# Fitting a nanobody to NrdH-redoxin

A protein surface made largely of loops poses a chemical problem: polar groups and hydrophobic side chains lie side by side, and a binder must cover them without stranding the polar ones away from water. Such a site is the subject here, on NrdH-redoxin from Clostridium.

Target sequence: MVKVYSTPTCPWCVKAKSYLKSQNIEFEDLNVQEDLKAREEMLNLSKQSGVPVINVDGNIVVGFDKPAIDNLLLNK

Starting nanobody (VHH): EVQLVESGGGLVQAGGSLRLSCAASGSISGIYNMGWYRQAPGKQRVVVASIGFAFLTFYSNSVKGRFTISRDNAKNTVYLQMNSLKPEDTAVYYCWLRDYDLNEYWGQGTQVTVSS

All structures and binding outcomes here come from computation, not measurement. Numbering runs sequentially along each chain rather than by an antibody scheme. Mutations are always in the nanobody, and each variant is made from, and compared with, the current lead. At first that is the starting design, which has no reliable predicted placement on the target.

## The CDR2 and CDR3 loops

Q: What does L56R in CDR2 do?

A: The variant ranks lower. Neither the leucine nor the arginine version docks convincingly, so contacts cannot explain the drop.

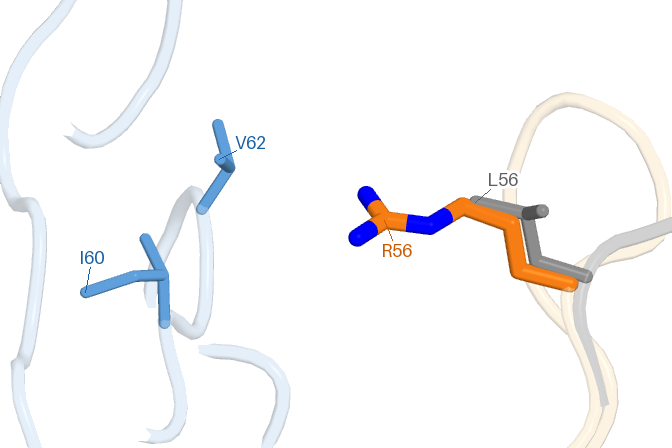
L56R near target Ile60 and Val62, with the old binder laid onto the new pose, the old side chain in gray, the new one in orange and target residues in blue. Here and below, any dashes link polar atoms that lie close in one sampled model; the description keeps to bonds found in a majority of the models.

Q: How does T57W in CDR2 fare with Y100L and L102Y in CDR3?

A: This is a poorer predicted binder. Its placement is still uncertain, and no single mutation can be blamed.

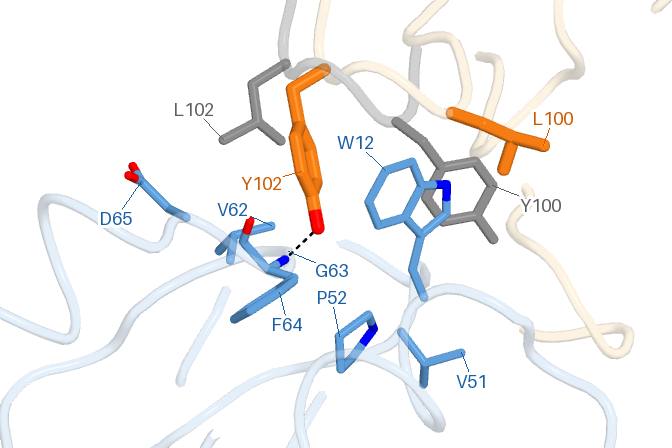
L102Y and Y100L, with target residues including Trp12, Val62 and Phe64.

Q: What about I51Y in CDR2?

A: It ranks about the same, so the lead stays. The complex now has a discernible pose, but the new tyrosine only grazes target Ser49.

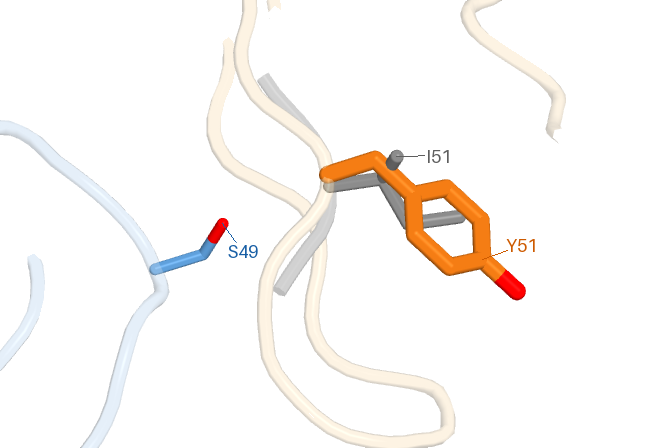
I51Y beside target Ser49.

Q: What comes of S50H and L56I in CDR2, plus Y100Q in CDR3?

A: Predicted binding is about unchanged, and the mutations are dropped. His50 rests against target Gln48. Ile56 meets target Arg39 and Ser49, hydrogen-bonding to the latter through its backbone, while Gln100 contacts and hydrogen-bonds to target Trp12. Plausible contacts alone evidently do not ensure a higher rank.

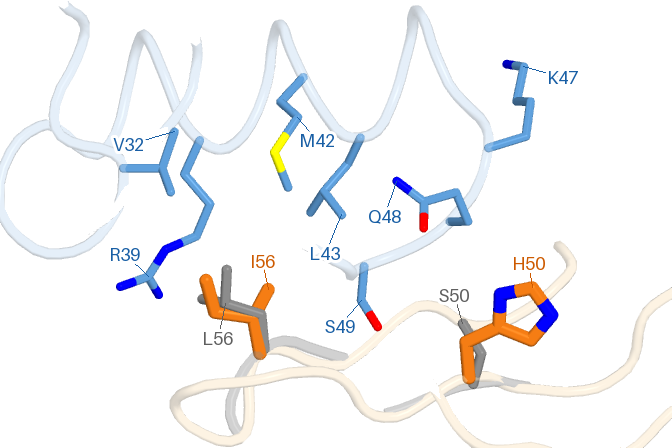
L56I and S50H, with target residues including Arg39, Gln48 and Ser49.

## Along CDR2

Q: How does S50N do on its own?

A: It is predicted to bind better and becomes the current lead. Where the serine version had no settled pose, Asn50 lies against target Gln48 and hydrogen-bonds with both the side chain and the backbone of target Ser49. Asparagine's amide can donate and accept hydrogen bonds and reaches farther than serine's hydroxyl, which probably suits this polar loop.

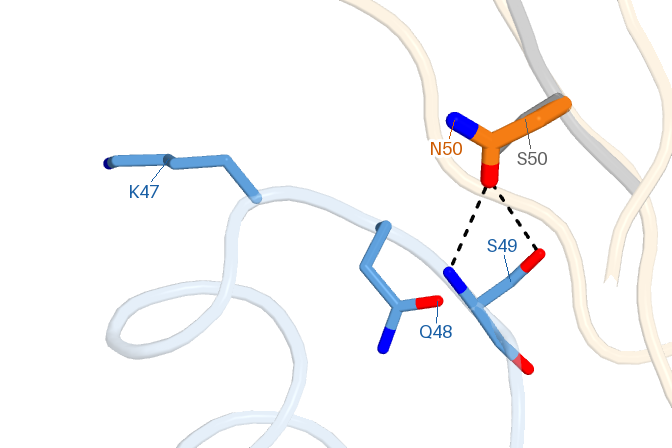
S50N beside target Lys47, Gln48 and Ser49.

Q: What happens with F53M, F58V and Y100A together?

A: The variant ranks far lower and no longer docks reliably. In the lead, Phe53 covers target Thr7, Thr9, Cys10 and Val51; Phe58 lies on target Leu43, Lys47 and Gln48; and Tyr100 meets target Trp12. Removing these rings probably costs much buried surface, though their separate shares are unknown.

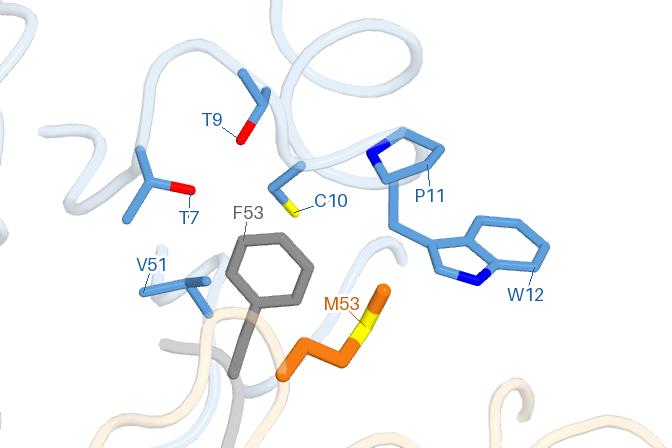
F53M, with target residues including Thr7, Thr9, Cys10 and Val51.

Q: And G52V?

A: It is a much poorer predicted binder, with no dependable pose. The lead's Gly52 hydrogen-bonds through its backbone to target Ser49. Such a close approach may leave no room for a side chain, or may need a backbone shape that glycine adopts most easily.

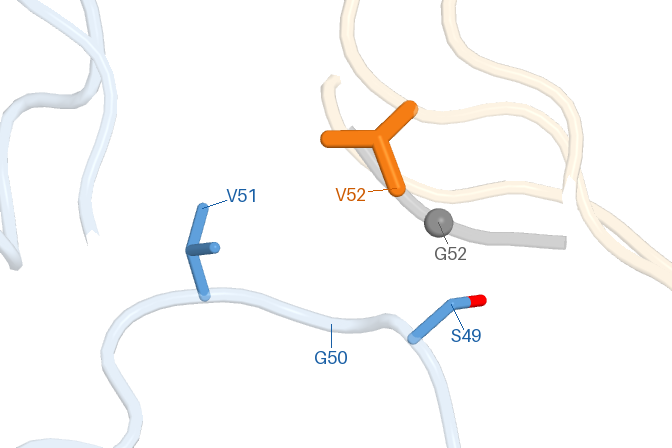
G52V near target Ser49, Gly50 and Val51.

Q: What is the effect of F58Y?

A: The ranking holds about level, and the lead keeps phenylalanine. Tyrosine lies on the same target residues, Leu43, Lys47 and Gln48, so the ring seems to do the work and the hydroxyl is merely tolerated.

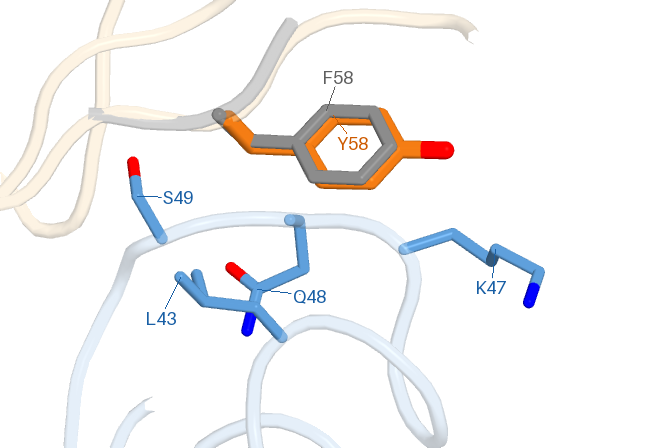
F58Y against target Leu43, Lys47, Gln48 and Ser49.

## Across CDR1, CDR2 and CDR3

Q: How does N33V in CDR1 fare with R98K and D101H in CDR3?

A: This variant ranks higher, and all three mutations carry forward. Asn33 hydrogen-bonded to target Gln48 and Ser49, whereas Val33 only brushes them and Gly50. Lys98, like the arginine before it, skims target Val62. His101 sits against target Trp12, which aspartate hardly reached. A ring next to the indole may be the benefit, but no variant isolates it.

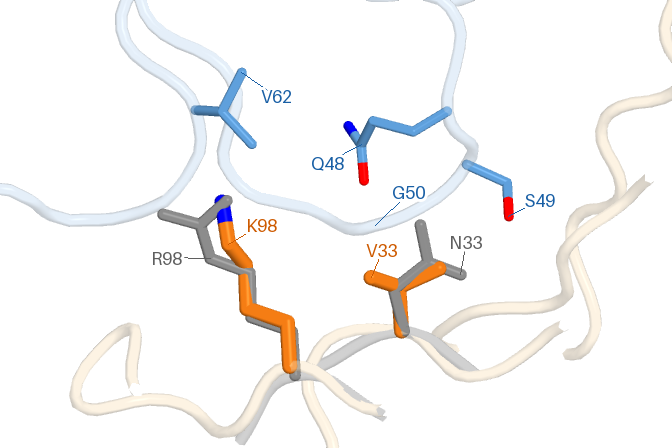
N33V and R98K, with target Gln48, Ser49, Gly50 and Val62.

Q: What follows from F55D and F58Y in CDR2, with L102I in CDR3?

A: The result is a better predicted binder and the new lead. Position 55 has no lasting target contact as either residue, and Tyr58 keeps the contacts of phenylalanine. Leu102 met only target Asp65, while Ile102 also reaches Gly63 and Phe64. Elsewhere, the nanobody's Asn50 gains a hydrogen bond to the backbone of target Lys47, and its Leu56 settles against target Ser49. Isoleucine's wider contact is a plausible contributor, though the mutations arrive together.

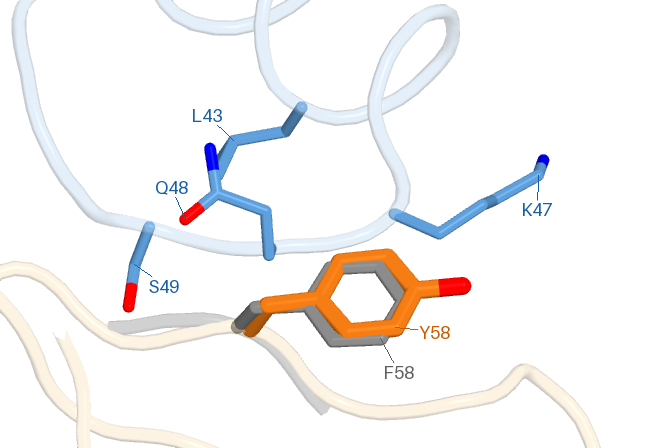
F58Y with target Leu43, Lys47, Gln48 and Ser49.

Q: What do N50S, A54G and I102L do as a set?

A: They are predicted to make binding worse. Ser50 still hydrogen-bonds to target Ser49 but loses asparagine's hold on Gln48 and the Lys47 backbone. Leu102 retreats to target Asp65 alone, and position 54 stays out of steady contact. Both losses may matter, and new contacts from the nanobody's Val33 and Ile51 do not make up the difference.

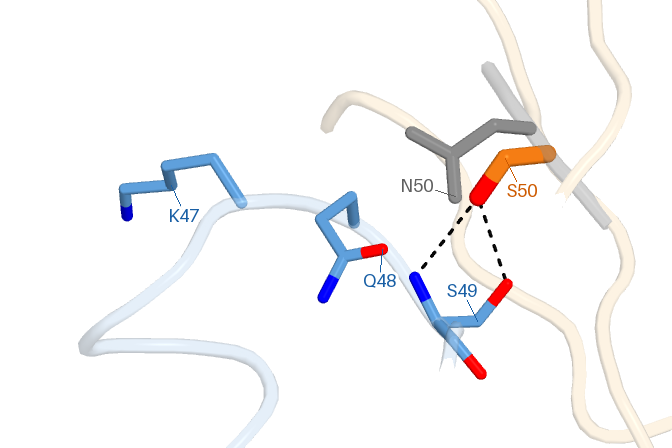
N50S beside target Lys47, Gln48 and Ser49.

Q: How does Y32L in CDR1 turn out?

A: It ranks higher and takes over as the current lead. Tyr32 touched target Gln48, Gly50, Val51, Val62 and Gly63, with hydrogen bonds to Gln48 and the backbone of Gly50, Pro52 and Gly63. Leu32 touches only Gly50.

Its neighbours change too. The nanobody's Phe53 trades target Cys10 for Val32 and gains a backbone-to-backbone hydrogen bond with Ser49. Its Lys98 bonds to the target Val62 backbone, although Asn50 gives up its own backbone bond to Ser49. The smaller side chain may let the surrounding loops seat better.

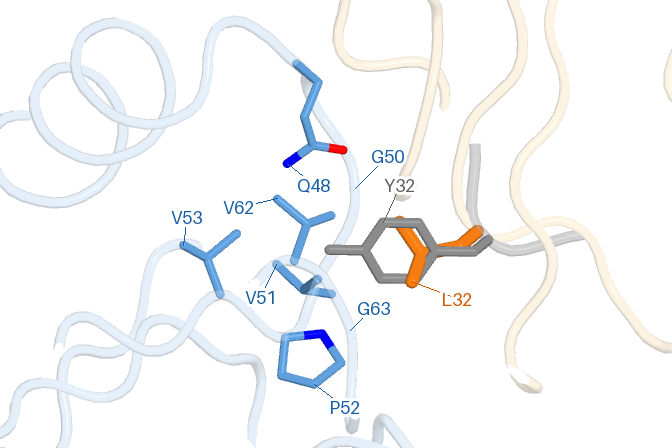
Y32L, with target residues including Gln48, Gly50, Val51, Val62 and Gly63.

Q: What about I31V together with L32Y in CDR1?

A: The pair makes a poorer predicted binder. Position 31 has no consistent contact either way. Tyr32 recovers its broad footprint, but Phe53 shifts from target Val32 back to Cys10, and Lys98 loses its bond to the target Val62 backbone. This fits the idea that tyrosine's contacts come at its neighbours' expense.

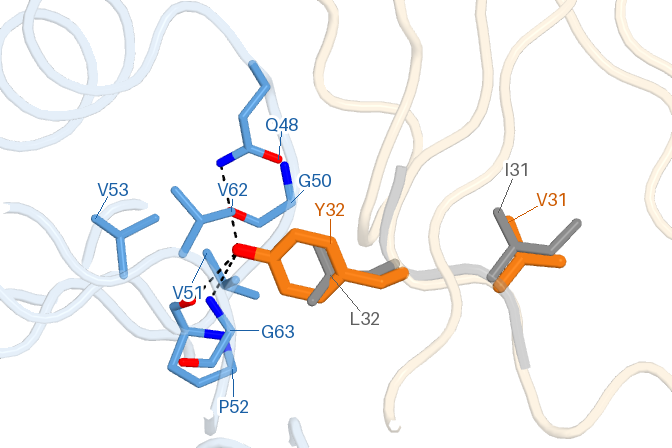
L32Y and I31V, with target residues including Gly50, Pro52, Val62 and Gly63.

Q: What does I102L do alone?

A: It ranks lower. Leucine keeps target Asp65 but lets go of Gly63 and Phe64. Phe53 also loses target Val32 and its backbone pairing with Ser49, and Lys98 loses its bond to target Val62. Since the two side chains are isomers, shape is the likely cause: isoleucine branches closer to the backbone, which seems to fit this patch.

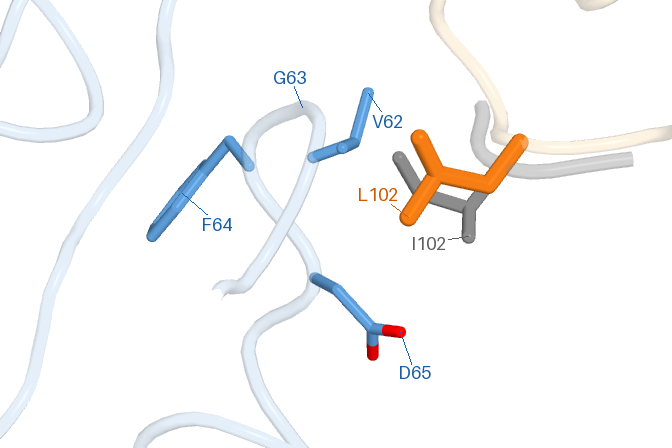
I102L beside target Val62, Gly63, Phe64 and Asp65.

## CDR2 and its neighbouring loops

Q: How does G52H fare?

A: It is predicted to bind far worse. His52 keeps the backbone hydrogen bond to target Ser49 and adds contact with Ser49, Gly50 and Val51. Next door, however, Phe53 loses target Thr7, Val32 and its backbone pairing with Ser49. Taken with the valine result, this suggests that a side chain here disturbs the close fit of CDR2.

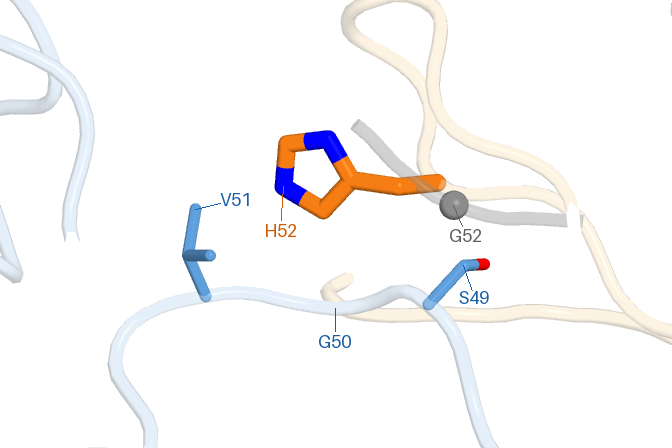
G52H against target Ser49, Gly50 and Val51.

Q: What is the outcome of Y58E?

A: The variant ranks far lower, and its placement becomes uncertain. Tyr58 lay across target Leu43, Lys47 and Gln48. Glutamate could in principle pair with the lysine, but this patch appears to need a broad ring over the leucine and the carbon chains of its neighbours, which either phenylalanine or tyrosine supplies.

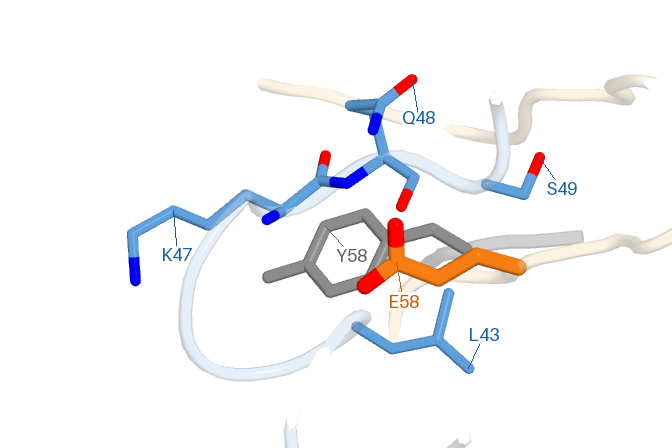
Y58E near target Leu43, Lys47, Gln48 and Ser49.

Q: What happens with I51V and L56V?

A: This is a better predicted binder, and both mutations join the lead. Val51 grazes target Ser49 as isoleucine did. Val56 keeps leucine's contacts with target Arg39, Leu43 and Ser49, including the backbone hydrogen bond. The visible gain is that Phe53 now reaches target Met42. Trimming nearby bulk may let the ring settle, but neither valine can be credited alone.

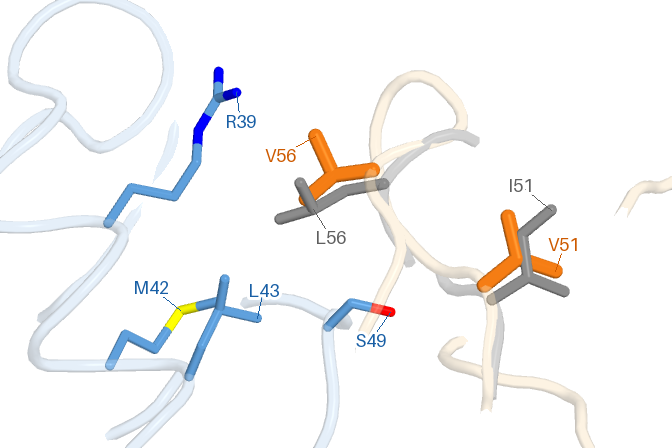
L56V and I51V, with target Arg39, Met42, Leu43 and Ser49.

Q: How do L32Y, A54D and I102L fare together?

A: They give a much poorer predicted binder. Tyr32 spreads over the target again, and Leu102 keeps only target Asp65. Unlike alanine, Asp54 engages the target, touching Thr7 and Gln33 and hydrogen-bonding to Thr7. Meanwhile Phe53 loses target Thr7 and Val32, and Asn50 loses the target Lys47 backbone. Aspartate may compete with the ring for Thr7, but Tyr32 and Leu102 have each ranked below their alternatives already, so its share is unclear.

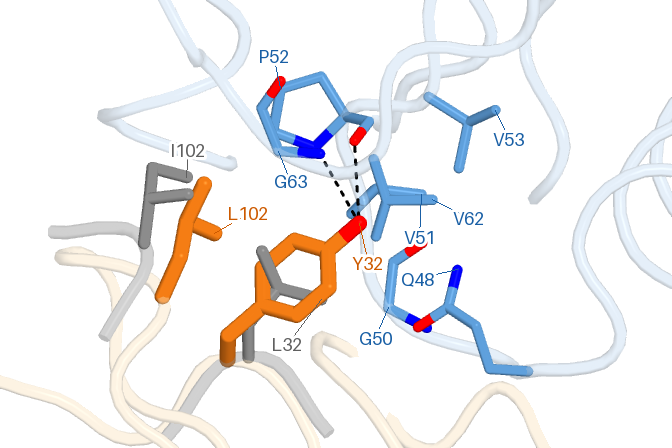
L32Y and I102L, with target residues including Gly50, Val62, Gly63, Phe64 and Asp65.

## The whole interface

The best design overall is the lead that gained I51V and L56V. It also carries Y32L, N33V, S50N, F55D, F58Y, R98K, D101H and L102I, ranks far above the start, and has a confidently predicted interface.

Final nanobody: EVQLVESGGGLVQAGGSLRLSCAASGSISGILVMGWYRQAPGKQRVVVANVGFADVTYYSNSVKGRFTISRDNAKNTVYLQMNSLKPEDTAVYYCWLKDYHINEYWGQGTQVTVSS

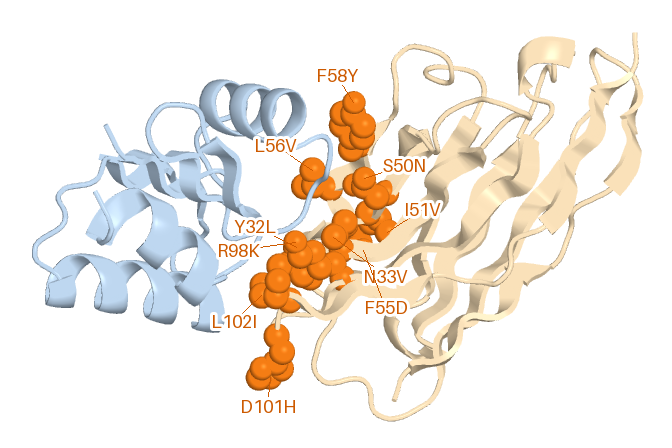
The whole final complex, with the target in pale blue, the binder in pale orange and side chains that differ from the start as orange spheres.

The predictions favor a CDR2 that fits closely along the target's loop from Lys47 to Val51. Asn50 supplies an amide for hydrogen bonding, Gly52 stays free of a side chain, and the backbone at nanobody positions 52, 53 and 56 bonds to target Ser49. Hydrophobic side chains surround this polar core: Phe53 on target Thr7, Val32, Met42 and Val51, a compact Val56 on Arg39 and Leu43, and an aromatic ring at 58 over Leu43, Lys47 and Gln48.

In CDR3, the favored design sets Tyr100 and His101 against target Trp12 and Lys98 against Val62, though none of these is tested alone. Isoleucine is preferred to leucine at 102, where it spans target Gly63 to Asp65. In CDR1, the modest Leu32 and Val33 meet target Gly50 and Gln48.

The predictions argue against side chains at 52, glutamate at 58, tyrosine at 32 and stripping several aromatic rings at once. Above all, they disfavor extra contacts that come at the cost of how Phe53 sits on the target.